Antibody Fv design against a FeoA-like domain

The target is a ferrous iron transporter FeoA-like domain-containing protein from Eubacteriales.

Target sequence: MADTLDTLPAGRWAAIRAVTHSQRQRLLELGFIPGTIVRAVQISPLGDPVAYEVLDAVIALRRCDARCIHITAL

Starting Fv, numbered sequentially along each chain: VH: EVQLVQSGAEVKKPGESLKISCQAFGYTFTHYKMEWIRQMPGQGLEWIGLIYPGPSHTNYNENFKGQATLSADKSSSTAYLQWSSLKASDTAMYFCARPPLPESPYDDDDYWGQGTMVTVSS VL: DVVMTQTPLSLPVTPGEPASISCTSGQSLLNEFGNTLLHWYLQKPGQSPKLLIYKVSNRASGVPDRFSGSGSGTDFTLKISRVEAEDVGVYFCSQILKKPRTFGQGTKLEIK

Predicted structure:
Amino acid sequence: MADTLDTLPAGRWAAIRAVTHSQRQRLLELGFIPGTIVRAVQISPLGDPVAYEVLDAVIALRRCDARCIHITAL
Amino acid sequence: EVQLVQSGAEVKKPGESLKISCQAFGYTFTHYKMEWIRQMPGQGLEWIGLIYPGPSHTNYNENFKGQATLSADKSSSTAYLQWSSLKASDTAMYFCARPPLPESPYDDDDYWGQGTMVTVSS
Amino acid sequence: DVVMTQTPLSLPVTPGEPASISCTSGQSLLNEFGNTLLHWYLQKPGQSPKLLIYKVSNRASGVPDRFSGSGSGTDFTLKISRVEAEDVGVYFCSQILKKPRTFGQGTKLEIK
Repeated sequence: MADTLDTLPAGRWAAIRAVTHSQRQRLLELGFIPGTIVRAVQISPLGDPVAYEVLDAVIALRRCDARCIHITAL
Repeated sequence: EVQLVQSGAEVKKPGESLKISCQAFGYTFTHYKMEWIRQMPGQGLEWIGLIYPGPSHTNYNENFKGQATLSADKSSSTAYLQWSSLKASDTAMYFCARPPLPESPYDDDDYWGQGTMVTVSS
Repeated sequence: DVVMTQTPLSLPVTPGEPASISCTSGQSLLNEFGNTLLHWYLQKPGQSPKLLIYKVSNRASGVPDRFSGSGSGTDFTLKISRVEAEDVGVYFCSQILKKPRTFGQGTKLEIK
């Protein structure tokens, strides 16, 4: 079962478990912080990128970046 | 400065219900989970459950399902523990806590409320 | 539930002497990110528990270096190299890998 942010359906919440991306520091600075929550808000018409609500901001990520963010669906 | 401030001690009779509060200061309440843990007199610690206040998502220790209810008021940054039909064996110190986040580079400590003593006796 | 077993449950110590507390988990506490999710807490008399050691061996902020943690697999140890009067209290190990979060029974450290 996939436990990464790119698998989170629109409208659903998750708790972030870890960020294993090569640009981890940049994702942390954008607000993707382990132990906090995230919600998938909107999928672009072409299916990529996806908008995420994180720390009260909306950040678009491509699925390739989102799959490096490990989650627990809520 | 992160601080969790709990409501005052309570004395209850068997069969009564309980509602205690935990108000959070010094961080954004809706971004982090909160746990509830109790400690019976002279004994160890029991995890009751957790809530993510933002989405109102809860998880309970199976031993307390049907007895404990966790909730949160986002506007006052306050979490609540409710307990139905108290028994004398529910006499304990009840704590709220924001647990450590082991995969976070920013959080290497935890935060506990001061505890709420609940005494259930006839 | 992951059972956490501590020994000893009572630990009288002469000031200045070392102390050691053992904690055994019913299963491995290693997560998929390479961290072993075993924590130690100290509850001083009349206080809430406070984090002492996280992830087996890392001291929490403000914890003196006379406290150290070690272990692997399912067997863990907390050591105090020289016990001081302020170290009195109940020590708990805890796992946060699996829900419900579980704690050892506690080790009451006293000055004798």

All structures and binding effects here are predictions from evaluating modelled interfaces, not measurements.

Trial 1. Heavy-chain L101G replaces a leucine resting on target Gly35, and light-chain F33H replaces a ring lying against target Arg17, Ala18, Thr20 and His70. The variant scores far below the starting design and has no reliable docking arrangement. Glycine removes a side chain and loosens CDR-H3, while histidine is more polar than phenylalanine, so either could cost nonpolar contact.

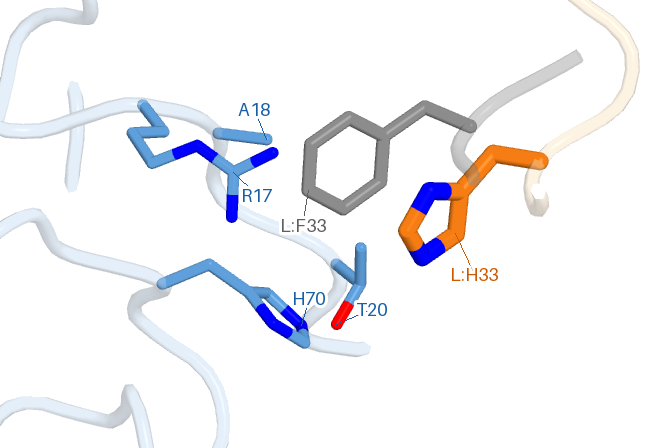
Light-chain F33H is overlaid on the earlier pose, with the old side chain gray, the new one orange and target Arg17, Ala18, Thr20 and His70 blue. These views use one predicted model apiece and draw its polar contacts as dashes; only those that persist from model to model count as bonds in the text.

Trial 2. Heavy-chain T30V changes a residue that grazes target Ile37, and heavy-chain E103K reverses a charge beside target Arg17 and Pro34. The pair is predicted to weaken binding greatly, leaving the Fv's placement uncertain. Repulsion between lysine and the target arginine is plausible, though the valine may also contribute.

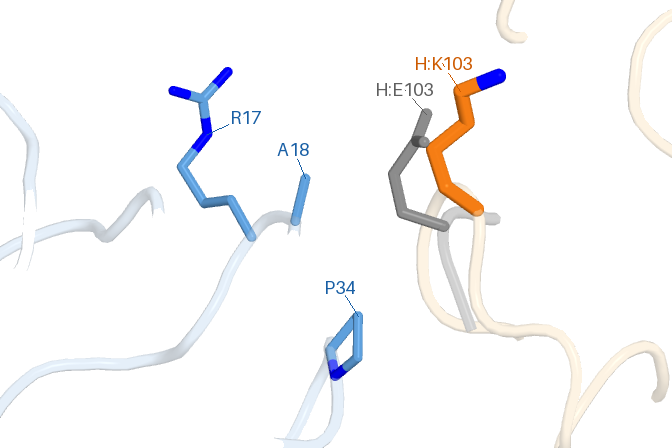
Heavy-chain E103K is overlaid on the earlier pose near target Arg17, Ala18 and Pro34.

Trial 3. Heavy-chain Y32W enlarges a ring touching target Thr36, heavy-chain P55L replaces a proline against target Trp13 and Ile37, and light-chain F33Y adds a hydroxyl to the ring by target Arg17 and His70. The result scores far below the working design, still the starting sequence, and no dependable complex emerges. All three swaps add bulk, which may crowd close-fitting surfaces.

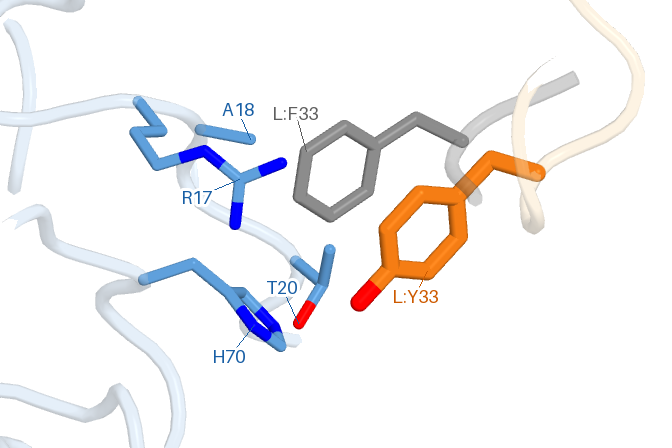
Light-chain F33Y is overlaid on the earlier pose beside target Arg17, Ala18, Thr20 and His70.

Trial 4. Heavy-chain H31Y alters the residue against target Leu55, while heavy-chain Y52M replaces a ring spanning target Ala15, Ile37 and Leu74. Together they are predicted to destabilize the complex severely, and the new contacts cannot be read with confidence. Flexible methionine may cover this nonpolar patch less well than a flat ring, or tyrosine may fit poorly at position 31.

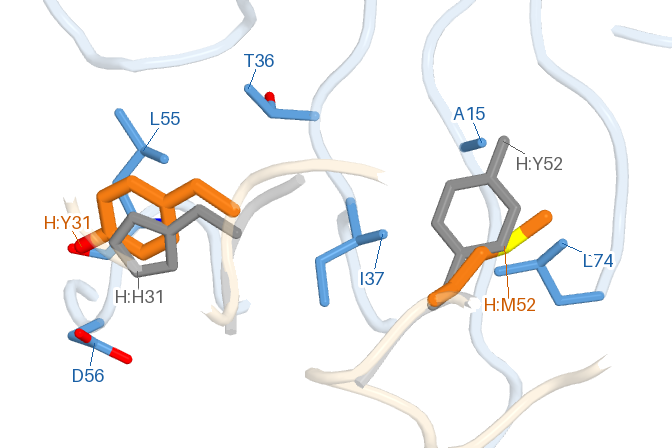
Heavy-chain H31Y and Y52M are overlaid on the earlier pose near target Ala15, Ile37, Leu55 and Leu74.

Trial 5. Heavy-chain Y52H puts a smaller ring at target Ala15, Ile37 and Leu74, and heavy-chain E103K again replaces the glutamate by target Arg17 and Pro34. This variant also scores far below the working design, without a settled orientation. The recurring lysine is suspect, but reduced coverage of the nonpolar patch could matter as much.

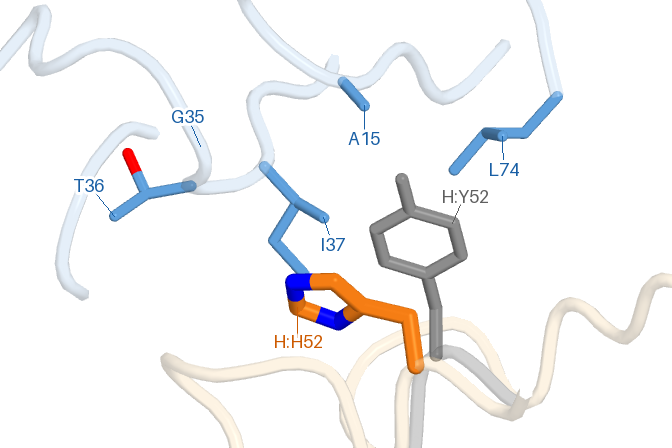
Heavy-chain Y52H is overlaid on the earlier pose near target Ala15, Ile37 and Leu74.

Trial 6. Heavy-chain H31L and H57W replace histidines touching target Leu55 and Leu74, respectively. Predicted binding weakens sharply, and the docking is unreliable. Although both swaps bring more hydrophobic groups to target leucines, position 31 loses its hydrogen-bonding ability and tryptophan may be too broad for position 57.

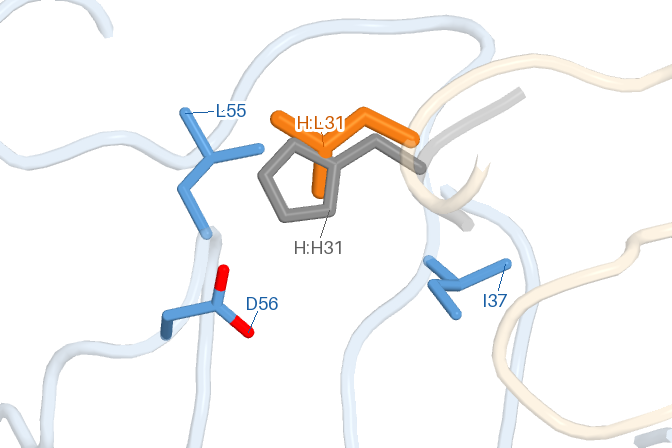
Heavy-chain H31L is overlaid on the earlier pose near target Ile37, Leu55 and Asp56.

Trial 7. Heavy-chain P55I changes the proline against target Trp13 and Ile37, and light-chain F33L changes the ring at target Arg17, Ala18, Thr20 and His70. The combination scores far below the working design, with no trustworthy placement. Hydrophobicity alone seems insufficient: proline may fix the CDR-H2 turn, and phenylalanine offers a flat face that leucine lacks.

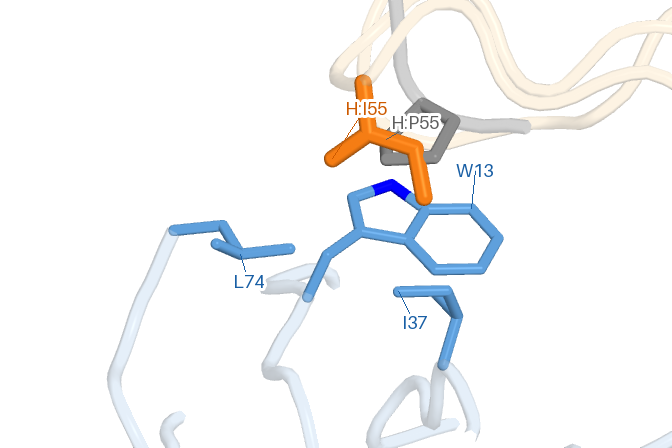
Heavy-chain P55I is shown with target Trp13, Ile37 and Leu74.

Trial 8. Heavy-chain Y32H replaces the tyrosine on target Thr36, heavy-chain Y106H the one on target Leu28 and Ile33, and light-chain F33I the ring by target Arg17 and its neighbours. The swaps are predicted to destabilize the complex, and the Fv shifts. Heavy-chain His32 only brushes target Thr36 and Leu55, heavy-chain His106 makes no lasting contact, and light-chain Ile33 retains just target Ala18. Heavy-chain Pro105 also leaves target Leu28. The smaller side chains probably bury less surface.

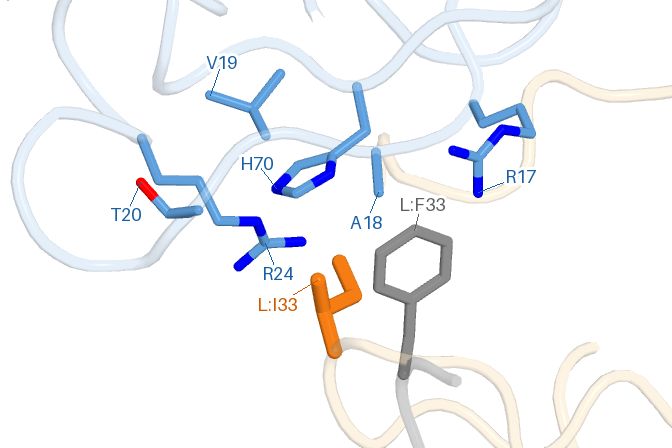
Light-chain F33I is shown with target Arg17, Ala18, Thr20 and His70.

Trial 9. Heavy-chain G54K adds a side chain where glycine skims target Ile37, H57Y changes the ring on target Leu74, and E103D shortens the acid by target Arg17 and Pro34. The three are predicted to strengthen binding and enter the working design. Heavy-chain Lys54 lies against target Trp13 and forms salt bridges with Glu53 and Asp56. Heavy-chain Asp103 pairs with target Arg24 while keeping Pro34, heavy-chain Tyr57 stays on target Leu74, and heavy-chain His31 gains target Asp56. The new charge pairs are the likeliest explanation, though no swap is tested alone.

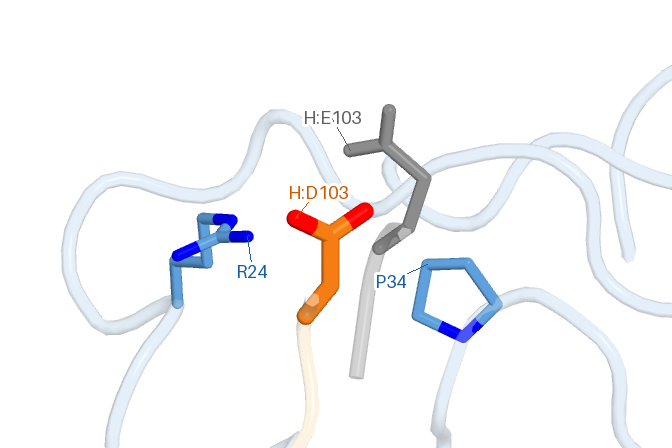
Heavy-chain E103D is shown by target Arg24 and Pro34, with the old binder overlaid on the new pose.

Trial 10. Heavy-chain Y106R and D108N alter CDR-H3 residues that have no persistent target contact in the working design, Tyr106 having lost its earlier ones. The variant scores above the working design, and both swaps are carried forward. Neither new side chain touches the target consistently, so contacts do not explain the gain. Making this acidic loop less negative might affect its conformation.

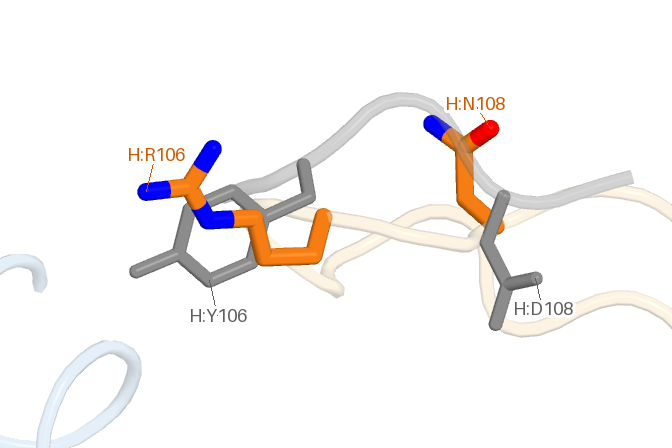
Heavy-chain Y106R and D108N are shown, with no target residue near enough to draw.

Trial 11. Heavy-chain Y52R replaces the ring now covering target Ala15 and Ile37, and light-chain F33T replaces the one at target Arg17, Ala18, Thr20 and His70. A large destabilization is predicted, with no credible bound arrangement. A charge probably suits the nonpolar patch poorly, and threonine is likely too short to span the surface phenylalanine covers.

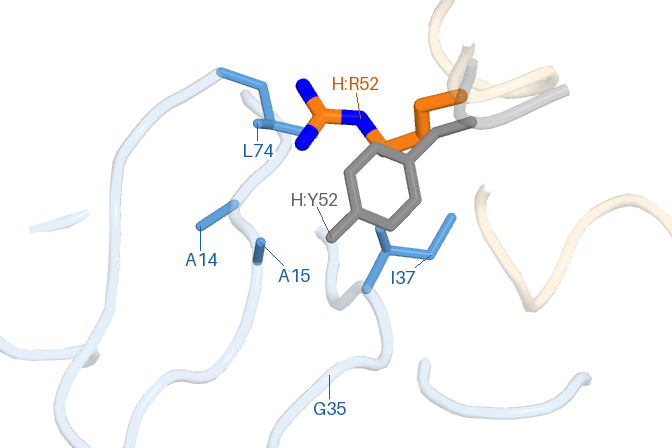
Heavy-chain Y52R is overlaid on the earlier pose near target Ala15, Ile37 and Leu74.

Trial 12. Heavy-chain K33A trims a lysine that just reaches target Gly35, and heavy-chain S104P replaces the serine now against target Ile33. The pair scores below the working design. Heavy-chain Ala33 still grazes target Gly35, and heavy-chain Pro104 makes a backbone hydrogen bond to target Arg24. Heavy-chain Tyr32, Lys54 and Pro102 pick up target Thr36, Ile37 and Pro34, respectively. However, heavy-chain Pro55 loses target Ile37, and heavy-chain Leu101 loses target Gly35 and Thr36. These losses may outweigh the gains, perhaps because proline reshapes the loop.

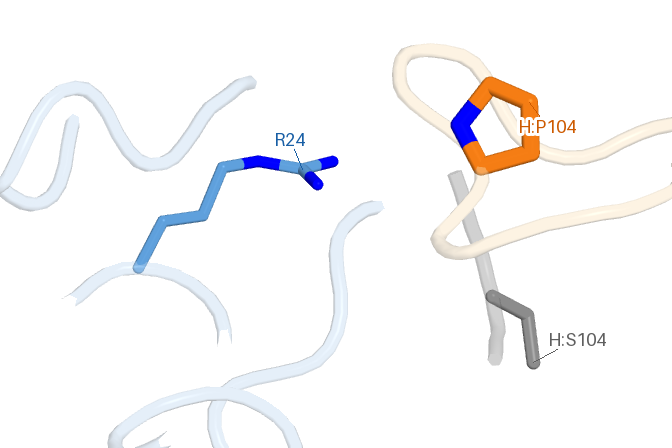
Heavy-chain S104P is shown by target Arg24, with the old binder overlaid on the new pose.

Trial 13. Heavy-chain Y52R again replaces the ring on target Ala15 and Ile37, heavy-chain K54N removes the charge bridging target Glu53 and Asp56, and light-chain E32D shortens the salt-bridge partner of target Arg17. The set is predicted to weaken binding greatly, and its docking is unresolved. Asparagine cannot form salt bridges and aspartate may fall short of the arginine, while the lost ring could add to the cost.

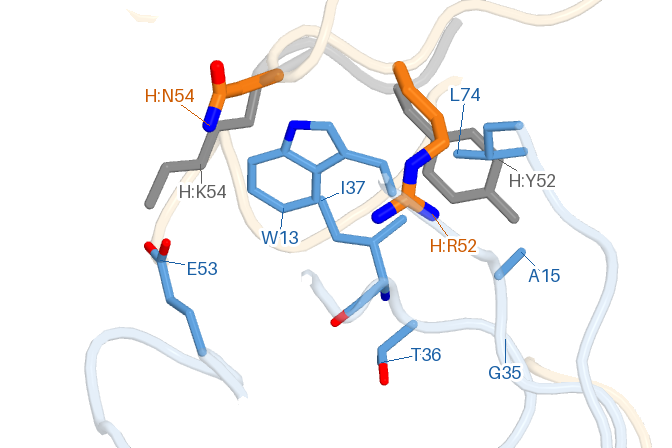
Heavy-chain Y52R and K54N are overlaid on the earlier pose near target Trp13, Ala15, Ile37 and Glu53.

Trial 14. Heavy-chain K33D reverses the charge near target Gly35, K54R changes the basic residue at target Trp13, Glu53 and Asp56, and Y57L replaces the ring on target Leu74. The variant scores far below the working design and cannot be placed reliably. The new acid, the bulkier arginine or the missing ring could each be responsible.

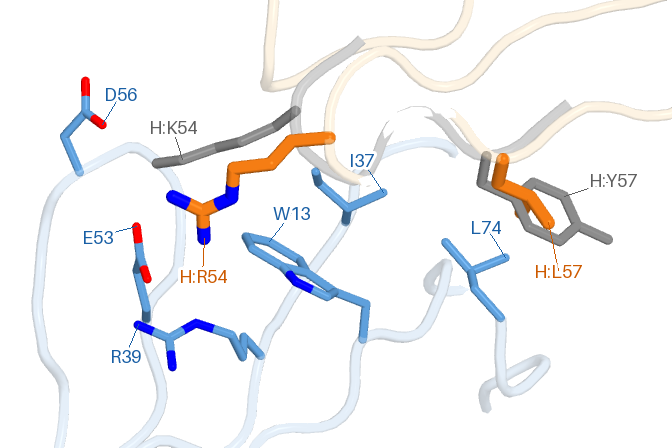
Heavy-chain K54R and Y57L are overlaid on the earlier pose near target Trp13, Glu53, Asp56 and Leu74.

Trial 15. Heavy-chain K54R again replaces the lysine at target Trp13, Glu53 and Asp56, while heavy-chain D103E lengthens the acid by target Arg24 and Pro34. Both preserve charge. They are predicted to destabilize the complex severely, and the Fv moves. Heavy-chain Arg54 keeps the lysine's partners and adds target Ile37, but heavy-chain Glu103 gives up the salt bridge to target Arg24 and lies against Arg17, Ala18 and Pro34. Heavy-chain Pro55, Leu101 and Ser104 lose target Ile37, Thr36 and Ile33, respectively. Side-chain length and shape appear to matter alongside charge.

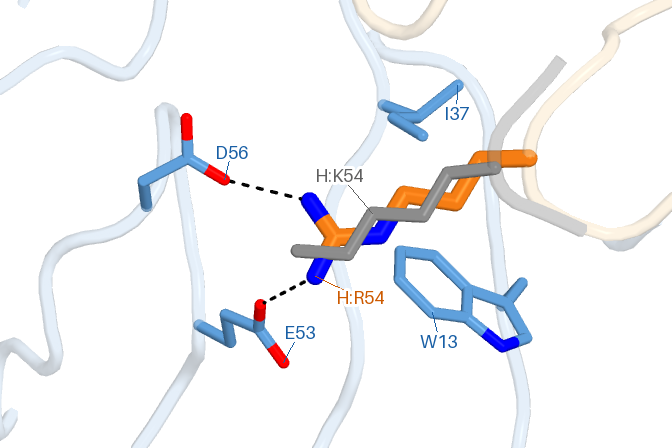
Heavy-chain K54R is shown with target Trp13, Ile37, Glu53 and Asp56.

Trial 16. Heavy-chain L101Q replaces the leucine on target Gly35 and Thr36, heavy-chain S104Y enlarges the residue on target Ile33, and light-chain E32P removes the acid paired with target Arg17. Predicted binding is far weaker, with no dependable interface. A lost salt bridge, added polarity and crowding in CDR-H3 are all possible causes.

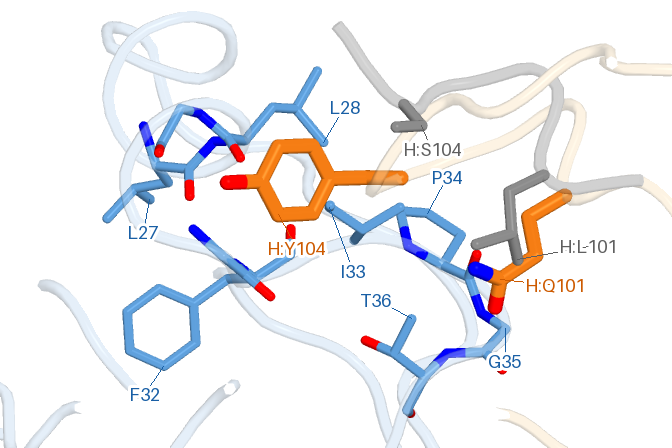
Heavy-chain L101Q and S104Y are overlaid on the earlier pose near target Ile33, Pro34, Gly35 and Thr36.

The best design overall comes from trial 10 and carries heavy-chain G54K, H57Y, E103D, Y106R and D108N. It scores far above the start, with a confidently predicted interface.

Final sequence: VH: EVQLVQSGAEVKKPGESLKISCQAFGYTFTHYKMEWIRQMPGQGLEWIGLIYPKPSYTNYNENFKGQATLSADKSSSTAYLQWSSLKASDTAMYFCARPPLPDSPRDNDDYWGQGTMVTVSS VL: DVVMTQTPLSLPVTPGEPASISCTSGQSLLNEFGNTLLHWYLQKPGQSPKLLIYKVSNRASGVPDRFSGSGSGTDFTLKISRVEAEDVGVYFCSQILKKPRTFGQGTKLEIK

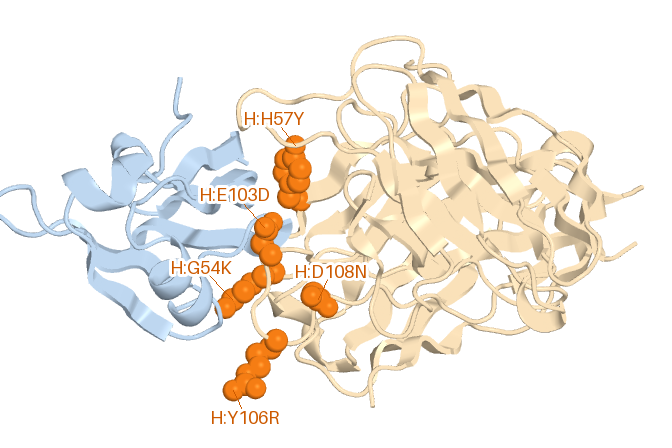
The final complex shows the target in pale blue, the binder in pale orange and side chains changed from the start as orange spheres.

The predictions favor closely fitted nonpolar contacts flanked by matched charges. The charged positions call for lysine at heavy-chain 54 facing target Glu53 and Asp56, aspartate at heavy-chain 103 facing target Arg24, and glutamate at light-chain 32 facing target Arg17. Heavy-chain His31 adds a hydrogen bond to target Asp56.

Flat rings are favored at heavy-chain Tyr52 over target Ala15 and Ile37, heavy-chain Tyr57 on target Leu74, and light-chain Phe33 across target Arg17, Ala18, Thr20 and His70. Compact heavy-chain Pro55 fits target Trp13 and Ile37, while heavy-chain Leu101, Ser104 and Pro105 cover target Leu28, Glu29 and the stretch from Ile33 to Thr36.

The predictions argue against replacing heavy-chain Tyr52 or light-chain Phe33, putting a positive charge at heavy-chain 103, enlarging the compact contact residues, or assuming like-charged side chains are interchangeable. Because every trial combines swaps, these preferences remain inferences for any single position.